# Nanobody substitutions against a tRNA-binding domain-containing protein

The target was a tRNA-binding domain-containing protein from Myxococcota.

Target sequence: MPFDDFARLDLRIGVVASAERVKKKDRLLDLRVDTGDGAPRRIISGIAASYAPEELVGKRVVVLCNLPPRDFGKGLVSEGMLLTAEVDGRVRTITVEDAAPGTPVL

Starting nanobody, numbered sequentially along the chain: QVQLVESGGGVVQAGGSLRLSCAASGSISNINILAWYRQAPGNVRRLVAAIYTGYGFINYEDSVRGRFTISRDNAENTVSLQMNSLKPEDTAIYYCNVLARPRGRRTTYDSWGQGTQVTVSS

The two are predicted to dock like this:
């Protein structure tokens, strides 16, 4: 992958403002994430097996912000992607504790 | 959106030089990338040179390294490409590109010029 392709990625720190389970889609969480660019982004993420919604509120996370919106069905449109790592078979968020919303990840 | 206008293209003999310029309308804040791309007939548009402001370095396609120099003049709001030791394989349409992510706005500006033809004859 050319570096120019990587450099065009819009990776930011976000702060989870709210999180809810998605009805009839037990693997998904419906997040609102403050990425420092206005109203929080809606982020749909398949991390429900690893996190309860209440664990995520206030958490710093890494969001890829410049993907095309993705519809997970019935108007569940995600405005970015939460980055995760797999640790011992479980999906874990990536964080930097004191970073402000919108802080670039380089 | 930012409007970009390229200039400086033309026909030149192999071994010659050209300087391309890209003028941006208005003030551009939070610029992440300043770049020149080129597209030869029948090929895809490919990176020639870029200034990556967030990462703090400049990159060049291997075939132009040492011959081309990208530069930015904030006072004149221009991006330039000095092209020396030109070869026939440098013949292409050259495009200016600016990517900017203004703070506090969701909009990303990924702006391209209309292109300027460079033709290098043997």
């Amino acid at each position: 992958m050319p570096f120019d392709d990587f450099a065009r990625l819009d990776l930011r720190i976000g702060v989870v403002a709210s999180a809810e389970r998605v009805k009839k889609k037990d693997r998904l969480l419906d997040l609102r994430v403050d990425t420092g660019d206005g109203a929080p982004r809606r982020i749909i993420s398949g991390i429900a097996a690893s996190y309860a919604p209440e664990e995520l509120v206030g958490k710093r996370v890494v969001v890829l912000c410049n993907l095309p919106p993705r519809d997970f069905g019935k108007g569940l449109v995600s405005e970015g992607m939460l980055l995760t790592a797999e640790v011992d078979g479980r999906v874990r968020t990536i964080t930097v504790e004191d970073a402000a919303p919108g802080t670039p990840v380089l | 959106q930012v409007q970009l206008v390229e200039s400086g293209g033309g026909v030149v003999q192999a071994g010659g030089s050209l300087r391309l310029s890209c003028a941006a309308s208005g003030s551009i804040s939070n610029i992440n990338i300043l770049a020149w791309y080129r597209q030869a007939p029948g090929n895809v548009r490919r990176l020639v040179a870029a200034i990556y402001t967030g990462y703090g370095f400049i990159n060049y396609e291997d075939s132009v390294r040492g011959r081309f120099t990208i530069s930015r003049d904030n006072a004149e709001n221009t991006v330039s490409l000095q092209m020396n030791s030109l070869k026939p394989e440098d013949t292409a349409i050259y495009y200016c590109n600016v990517l900017a992510r203004p703070r506090g706005r969701r909009t990303t500006y990924d702006s391209w010029g209309q292109g300027t033809q460079v033709t290098v004859s043997s």

Nothing here was measured; every structure and every effect on binding was predicted.

## The CDR2 and CDR3 loops

The first step made Tyr55Ala + Arg101Asn + Arg106Lys + Asp110Glu in the starting nanobody, which had no reliable pose and so no contacts to assign. The set was predicted to be a setback and was dropped. The variant could not be placed either, leaving the loss unexplained.

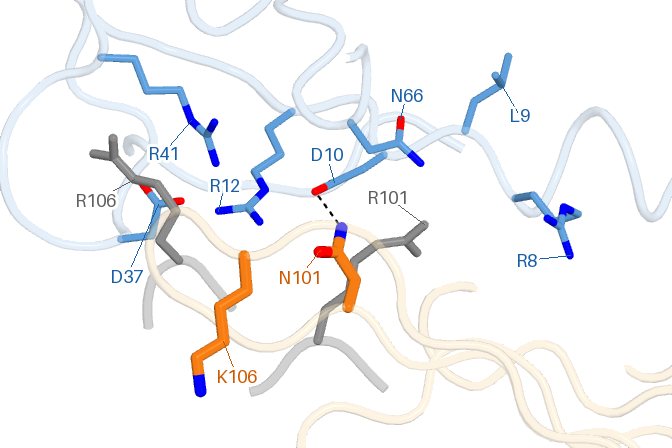
Arg101Asn and Arg106Lys with target Arg8, Asp10 and Arg41, showing old side chains in gray, new ones in orange and target residues in blue. Throughout, dashed lines are the polar contacts of just the one model drawn; some don't hold up in repeat predictions, and the text doesn't count them.

Gly54Arg added a long, positive side chain to CDR2, where the glycine had no assignable partner. This variant was modelled as a stronger binder and became the parent sequence. A defined pose emerged, with Arg54 forming a salt bridge to target Asp10, hydrogen-bonding to the target's Leu11 backbone and lying against its Pro104 and Leu106. Arginine probably suited this patch by offering both a charged tip and an aliphatic stem.

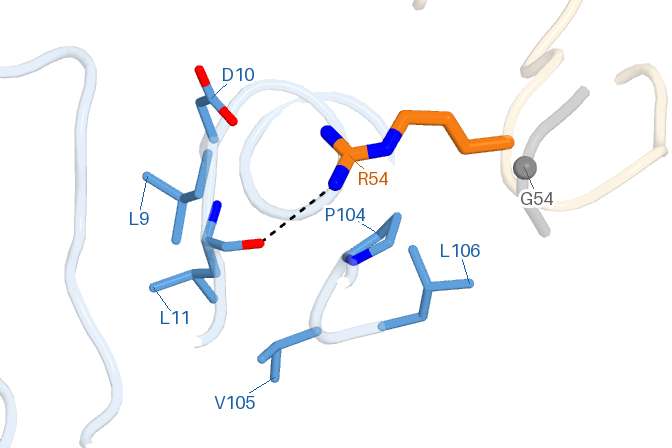
Gly54Arg with target Asp10, Leu11, Pro104 and Leu106.

Ile33Thr + Arg54Val + Leu99Gly + Thr107Lys replaced that arginine and three other contact residues. Ile33 had rested on target Ala7 and Arg8, Leu99 on the same Arg8, and Thr107 had engaged target Arg41 and Asn66. The computed outcome was strongly negative for binding. The pose became uncertain, perhaps through the combined loss of a salt bridge and nonpolar surface.

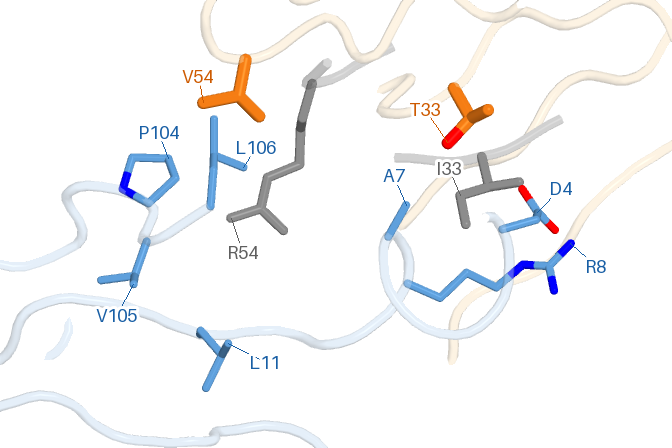
Arg54Val and Ile33Thr with target Ala7, Arg8, Pro104 and Leu106.

## Around target Asp4 and Arg8

In Asn32Arg + Asn97Phe, the binder's Asn32 had lacked a steady partner, whereas its Asn97 had hydrogen-bonded to target Arg8. With this pair, predicted affinity fell sharply. No dependable pose remained, and this step alone could not separate the two substitutions.

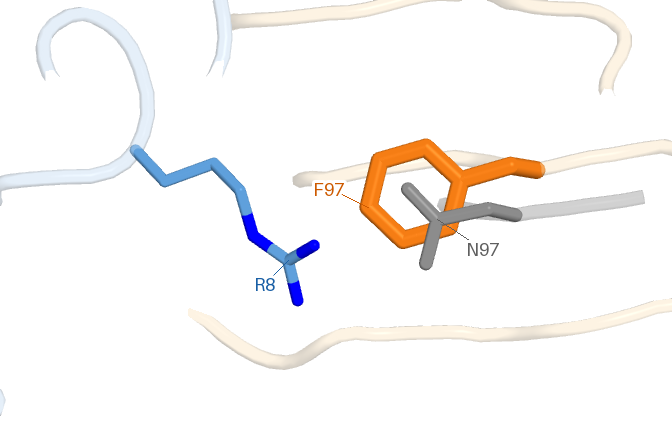
Asn97Phe with target Arg8.

Next came Ile33Tyr + Ala50Ser + Arg106Lys + Asp110Asn. Ile33 had touched target Ala7 and Arg8, Asp110 had made a salt bridge to that Arg8, and Ala50 had no steady contact. Arg106 had hydrogen-bonded with target Arg12, Ala39, Pro40 and Arg41. Binding was expected to decrease greatly relative to the parent sequence. The binder no longer settled in one place; neutralizing Asp110 and crowding position 33 were both plausible causes.

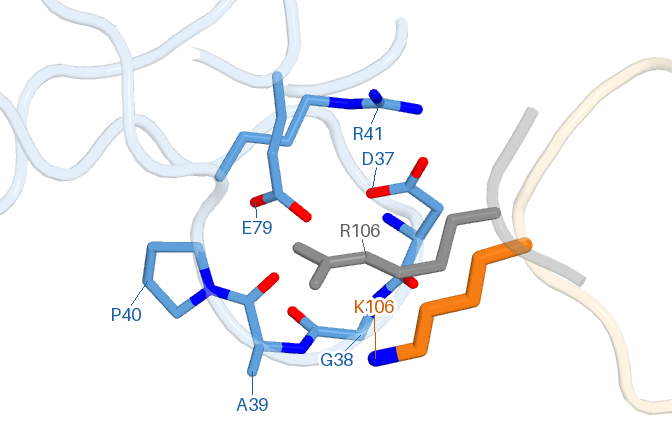
Arg106Lys, laid onto the parent's pose, with target Asp37, Ala39, Pro40 and Arg41.

Phe57Ile + Asn97Phe + Arg101Tyr altered the binder's ring against target Phe3, its hydrogen bond to target Arg8 and a glancing contact with target Arg12. Swapping these in left a much weaker predicted binder. Without a trustworthy pose, the contacts could not say which change mattered.

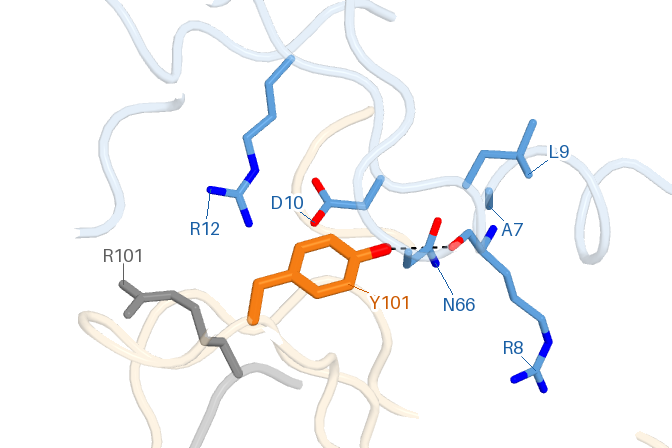
Arg101Tyr with target Arg8, Asp10, Arg12 and Asn66.

Tyr52Val + Asn97Asp + Asp110Glu changed two polar partners of target Arg8, along with a tyrosine that had covered target Phe3, Asp4 and Ala7 and hydrogen-bonded to that aspartate. It was likely a major setback. The model lost its defined pose, possibly because valine could neither span the target helix nor donate the hydrogen bond.

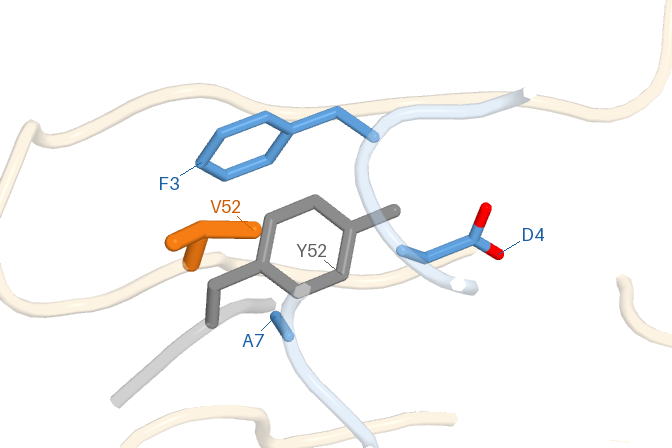
Tyr52Val with target Phe3, Asp4 and Ala7.

## From target Asp10 to the flanking patches

Asn32Arg was then made alone, at a CDR1 position with no stable contact. The variant was about level with the parent sequence in predicted binding and was not kept. Arg32 found no steady partner either. Elsewhere, Arg106 gained contact with target Asp37, while Arg54 lost its salt bridge. This pointed to Asn97Phe, in that background, as the trouble in the earlier pair.

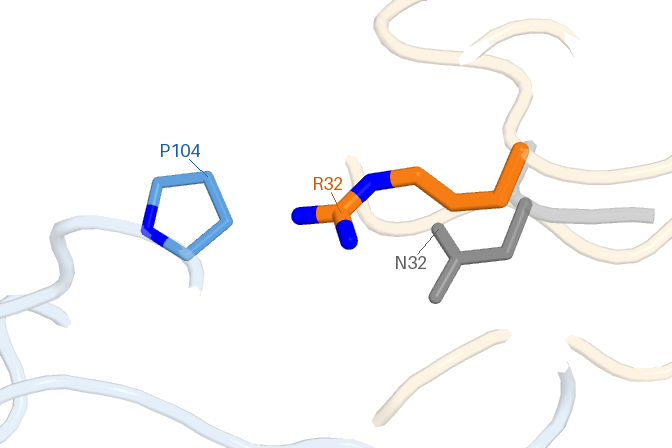
Asn32Arg with target Pro104.

Tyr52Val + Arg54Leu + Phe57Val + Arg106Tyr replaced two rings on the target helix and the arginines facing target Asp10 and Arg41. Against the parent sequence, the computed result was heavily negative. No credible pose survived, as might follow from disturbing several contact patches together.

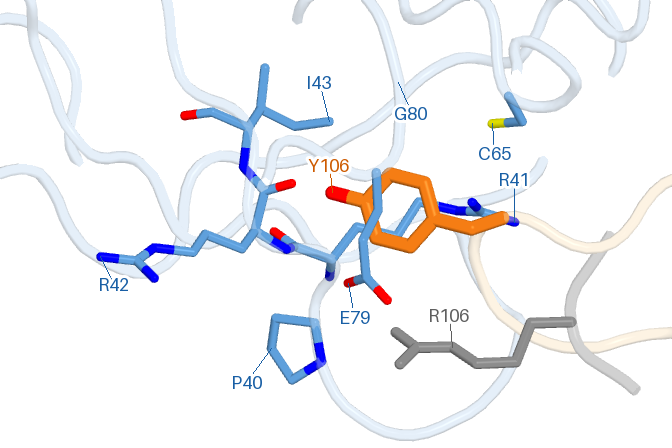
Arg106Tyr, laid onto the parent's pose, with target Pro40, Arg41 and Glu79.

Arg54Tyr + Tyr55Met + Arg106Trp made those same arginines aromatic and replaced a tyrosine lying against target Phe3, Phe6, Ala7 and Leu106. Modelled affinity dropped steeply. The binder could not be placed reliably, suggesting that aromatic bulk did not stand in for the arginines' polar contacts, although Met55 may have contributed.

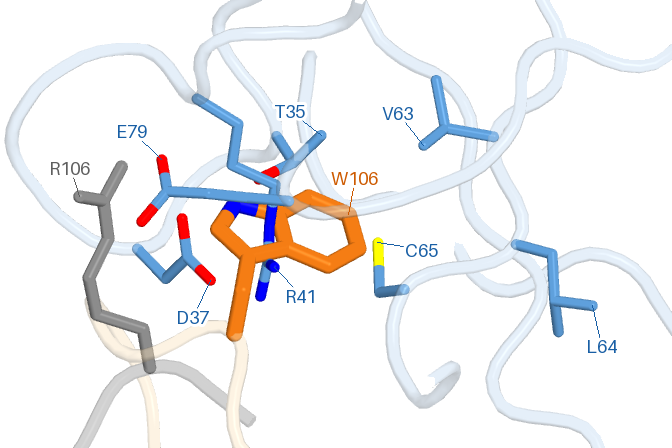
Arg106Trp, laid onto the parent's pose, with target Asp37, Arg41 and Glu79.

Asn32Arg + Leu99Asn + Arg101Tyr + Pro102Leu followed. Leu99 had leaned on target Arg8 and Arg101 had grazed target Arg12, while the other two made no lasting contact. Binding was expected to increase, and all four entered the parent sequence. Arg32 now formed a salt bridge with target Asp10 and hydrogen bonds to the target backbone from Ala7 to Leu9. Tyr101 hydrogen-bonded to target Asp10 and Arg12, and Arg106 gained a salt bridge to target Asp37. Since Asn32Arg alone had been neutral, the gain probably needed its companions, perhaps through removal of a positive charge beside target Arg12.

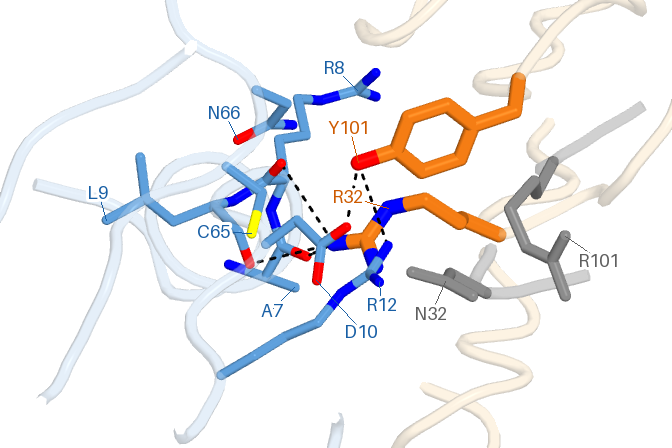
Arg101Tyr and Asn32Arg with target Arg8, Leu9, Asp10 and Arg12.

Tyr55Ile + Asn97Phe exchanged the ring touching target Phe3, Ala7 and Leu106 and the amide bonded to target Arg8. The swap gave a stronger predicted binder and was carried forward. Ile55 kept contact with target Leu106, Phe97 only brushed target Arg8, and the binder's Tyr37 lost hydrogen bonds to target Asp4 and Arg8. These contacts did not explain the gain, but Phe97's presence in earlier losses suggested that its effect depended on the surrounding sequence.

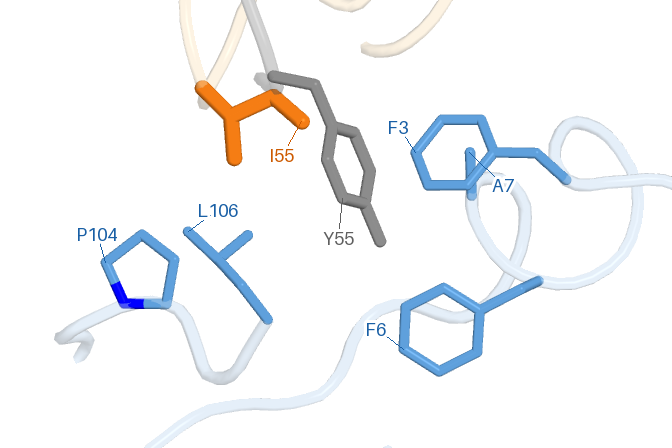
Tyr55Ile with target Phe3, Ala7 and Leu106.

Arg32Glu + Tyr101Asp changed two binder residues that held target Asp10, by a salt bridge and a hydrogen bond respectively. The variant was modelled as far weaker than the parent sequence. Its pose was unresolved, most likely because the new carboxylates repelled that aspartate.

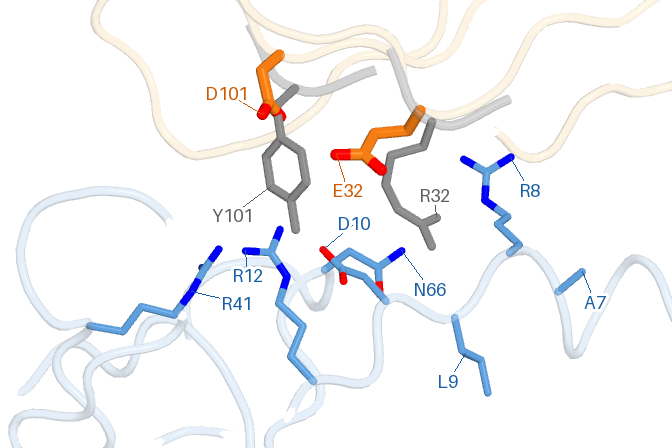
Arg32Glu and Tyr101Asp with target Leu9, Asp10 and Arg12.

Arg32Asn + Asn99Leu restored two starting residues. Arg32 had engaged the target's Asp10 and Leu9 backbone, and Asn99 had just reached target Arg8. The computed effect on binding was sharply negative. No convincing pose remained to show which reversion was responsible.

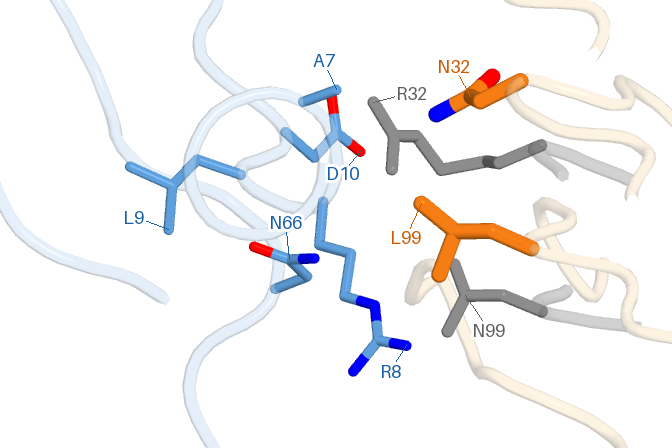
Arg32Asn and Asn99Leu with target Arg8, Leu9 and Asp10.

Asn30Ser + Arg32Asn + Gly56Asn removed the same arginine from target Asp10 and changed two binder positions without steady contacts. Predicted affinity climbed, and this became the parent sequence. Asn32 hydrogen-bonded to the backbone of target Arg8 and Arg54 settled against target Asp10, while Ser30 and Asn56 found no lasting partners. Arg32 was thus dispensable here, which cast suspicion on Asn99Leu in the previous step, unless the changes at 30 and 56 compensated by reshaping the loops.

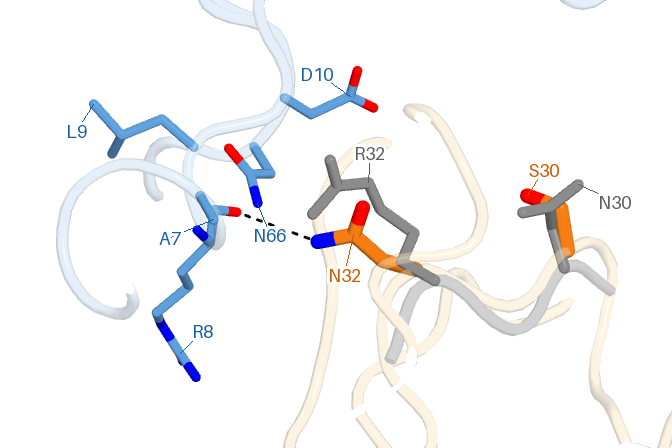
Arg32Asn and Asn30Ser with target Arg8, Leu9 and Asp10.

## The target's Asn66 loop and the CDR2 contacts

Phe97Asn + Thr107Asn replaced a ring that skimmed target Arg8 and a threonine hydrogen-bonded to the backbone of target Asn66 and Leu67. Binding was expected to fall far below that of the parent sequence. Neither asparagine held a steady contact, the pose shifted, and the binder's Asn32 and Tyr101 lost their hydrogen bonds. Thr107 may have helped keep CDR3 in register, though it was never changed alone.

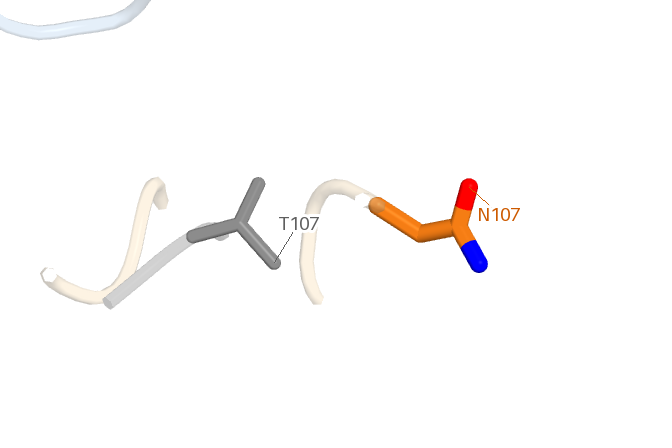
Thr107Asn, with the old binder laid onto the new pose and no target residue near enough to draw.

In Tyr52Phe + Arg54Ser + Asn99Asp, Tyr52 had contacted target Asp4 and Ala7, Arg54 had held target Leu9 and Asp10, and Asn99 had lightly touched target Arg8 and Asn66. The exchange left a roughly equal predicted binder and was not retained. The pose was different, however: Phe52 met target Val15, Ala17 and Val57, Ser54 hydrogen-bonded to target Asp34, and Asp99 paired with target Arg60. The tie therefore said little about tolerance at the original site.

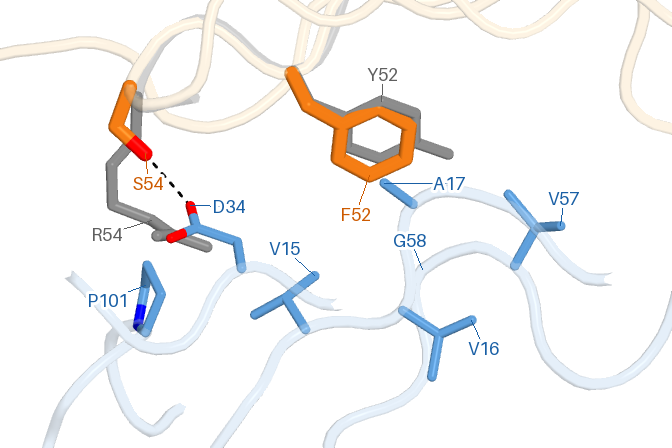
Tyr52Phe and Arg54Ser, with the old binder laid onto the new pose, beside target Val15, Ala17, Asp34 and Val57.

Arg54Val alone replaced the side chain bridging to target Asp10 and hydrogen-bonding to the target's Leu9 backbone. It was predicted to be a setback and was discarded. Val54 touched only target Pro104, and Ile55 gained contact with target Phe3. These nonpolar contacts apparently could not repay the lost polar ones.

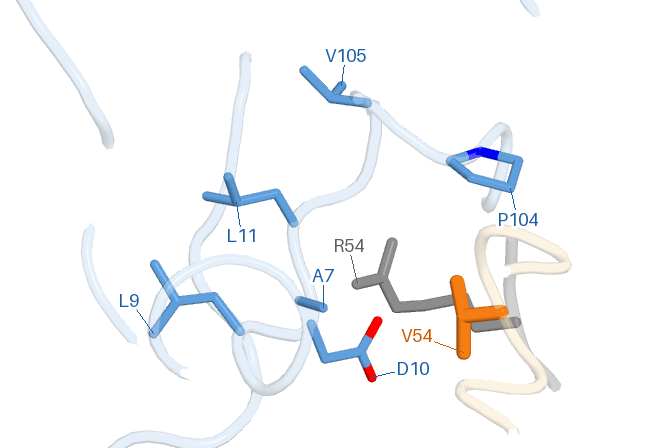
Arg54Val with target Leu9, Asp10 and Pro104.

## The whole interface

The best design carried Asn30Ser + Gly54Arg + Tyr55Ile + Gly56Asn + Asn97Phe + Leu99Asn + Arg101Tyr + Pro102Leu. It had a confidently modelled interface and was predicted to bind far better than the start.

Final sequence: QVQLVESGGGVVQAGGSLRLSCAASGSISSINILAWYRQAPGNVRRLVAAIYTRINFINYEDSVRGRFTISRDNAENTVSLQMNSLKPEDTAIYYCFVNAYLRGRRTTYDSWGQGTQVTVSS

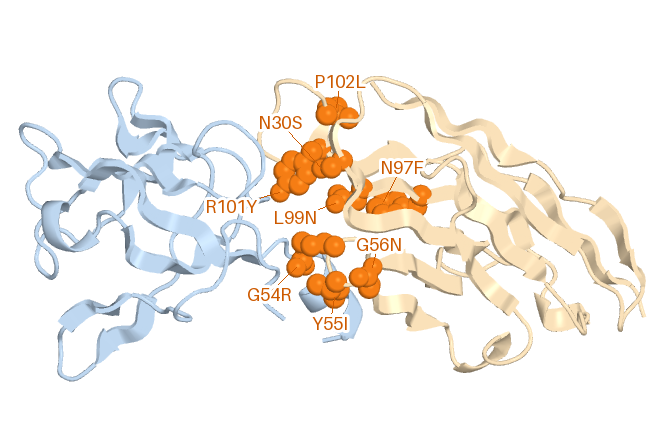
The final complex, with the target pale blue, the binder pale orange and side chains differing from the start as orange spheres.

The predictions most clearly favored a long, positive side chain at binder position 54, reaching target Asp10 alongside a hydrogen bond from Tyr101. On the target helix, the favored design set aromatic Tyr52 and Phe57 against target Asp4 and Phe3, aliphatic Ile55 against target Ala7 and Leu106, and Ile33 and acidic Asp110 against target Arg8. Its Arg106 paired with target Asp37 and Glu79, while Thr107 and Thr108 hydrogen-bonded to the target's Asn66 loop. Support for positions other than 54 came from contacts and combined substitutions, so it was less direct.

The predictions disfavored acids at binder positions 32 and 101 together, valine at 54, and combinations that stripped the rings from 52 or 57 or replaced Arg106 or Thr107. The preferred residues at 32 and 97 appeared to depend on the rest of the binder.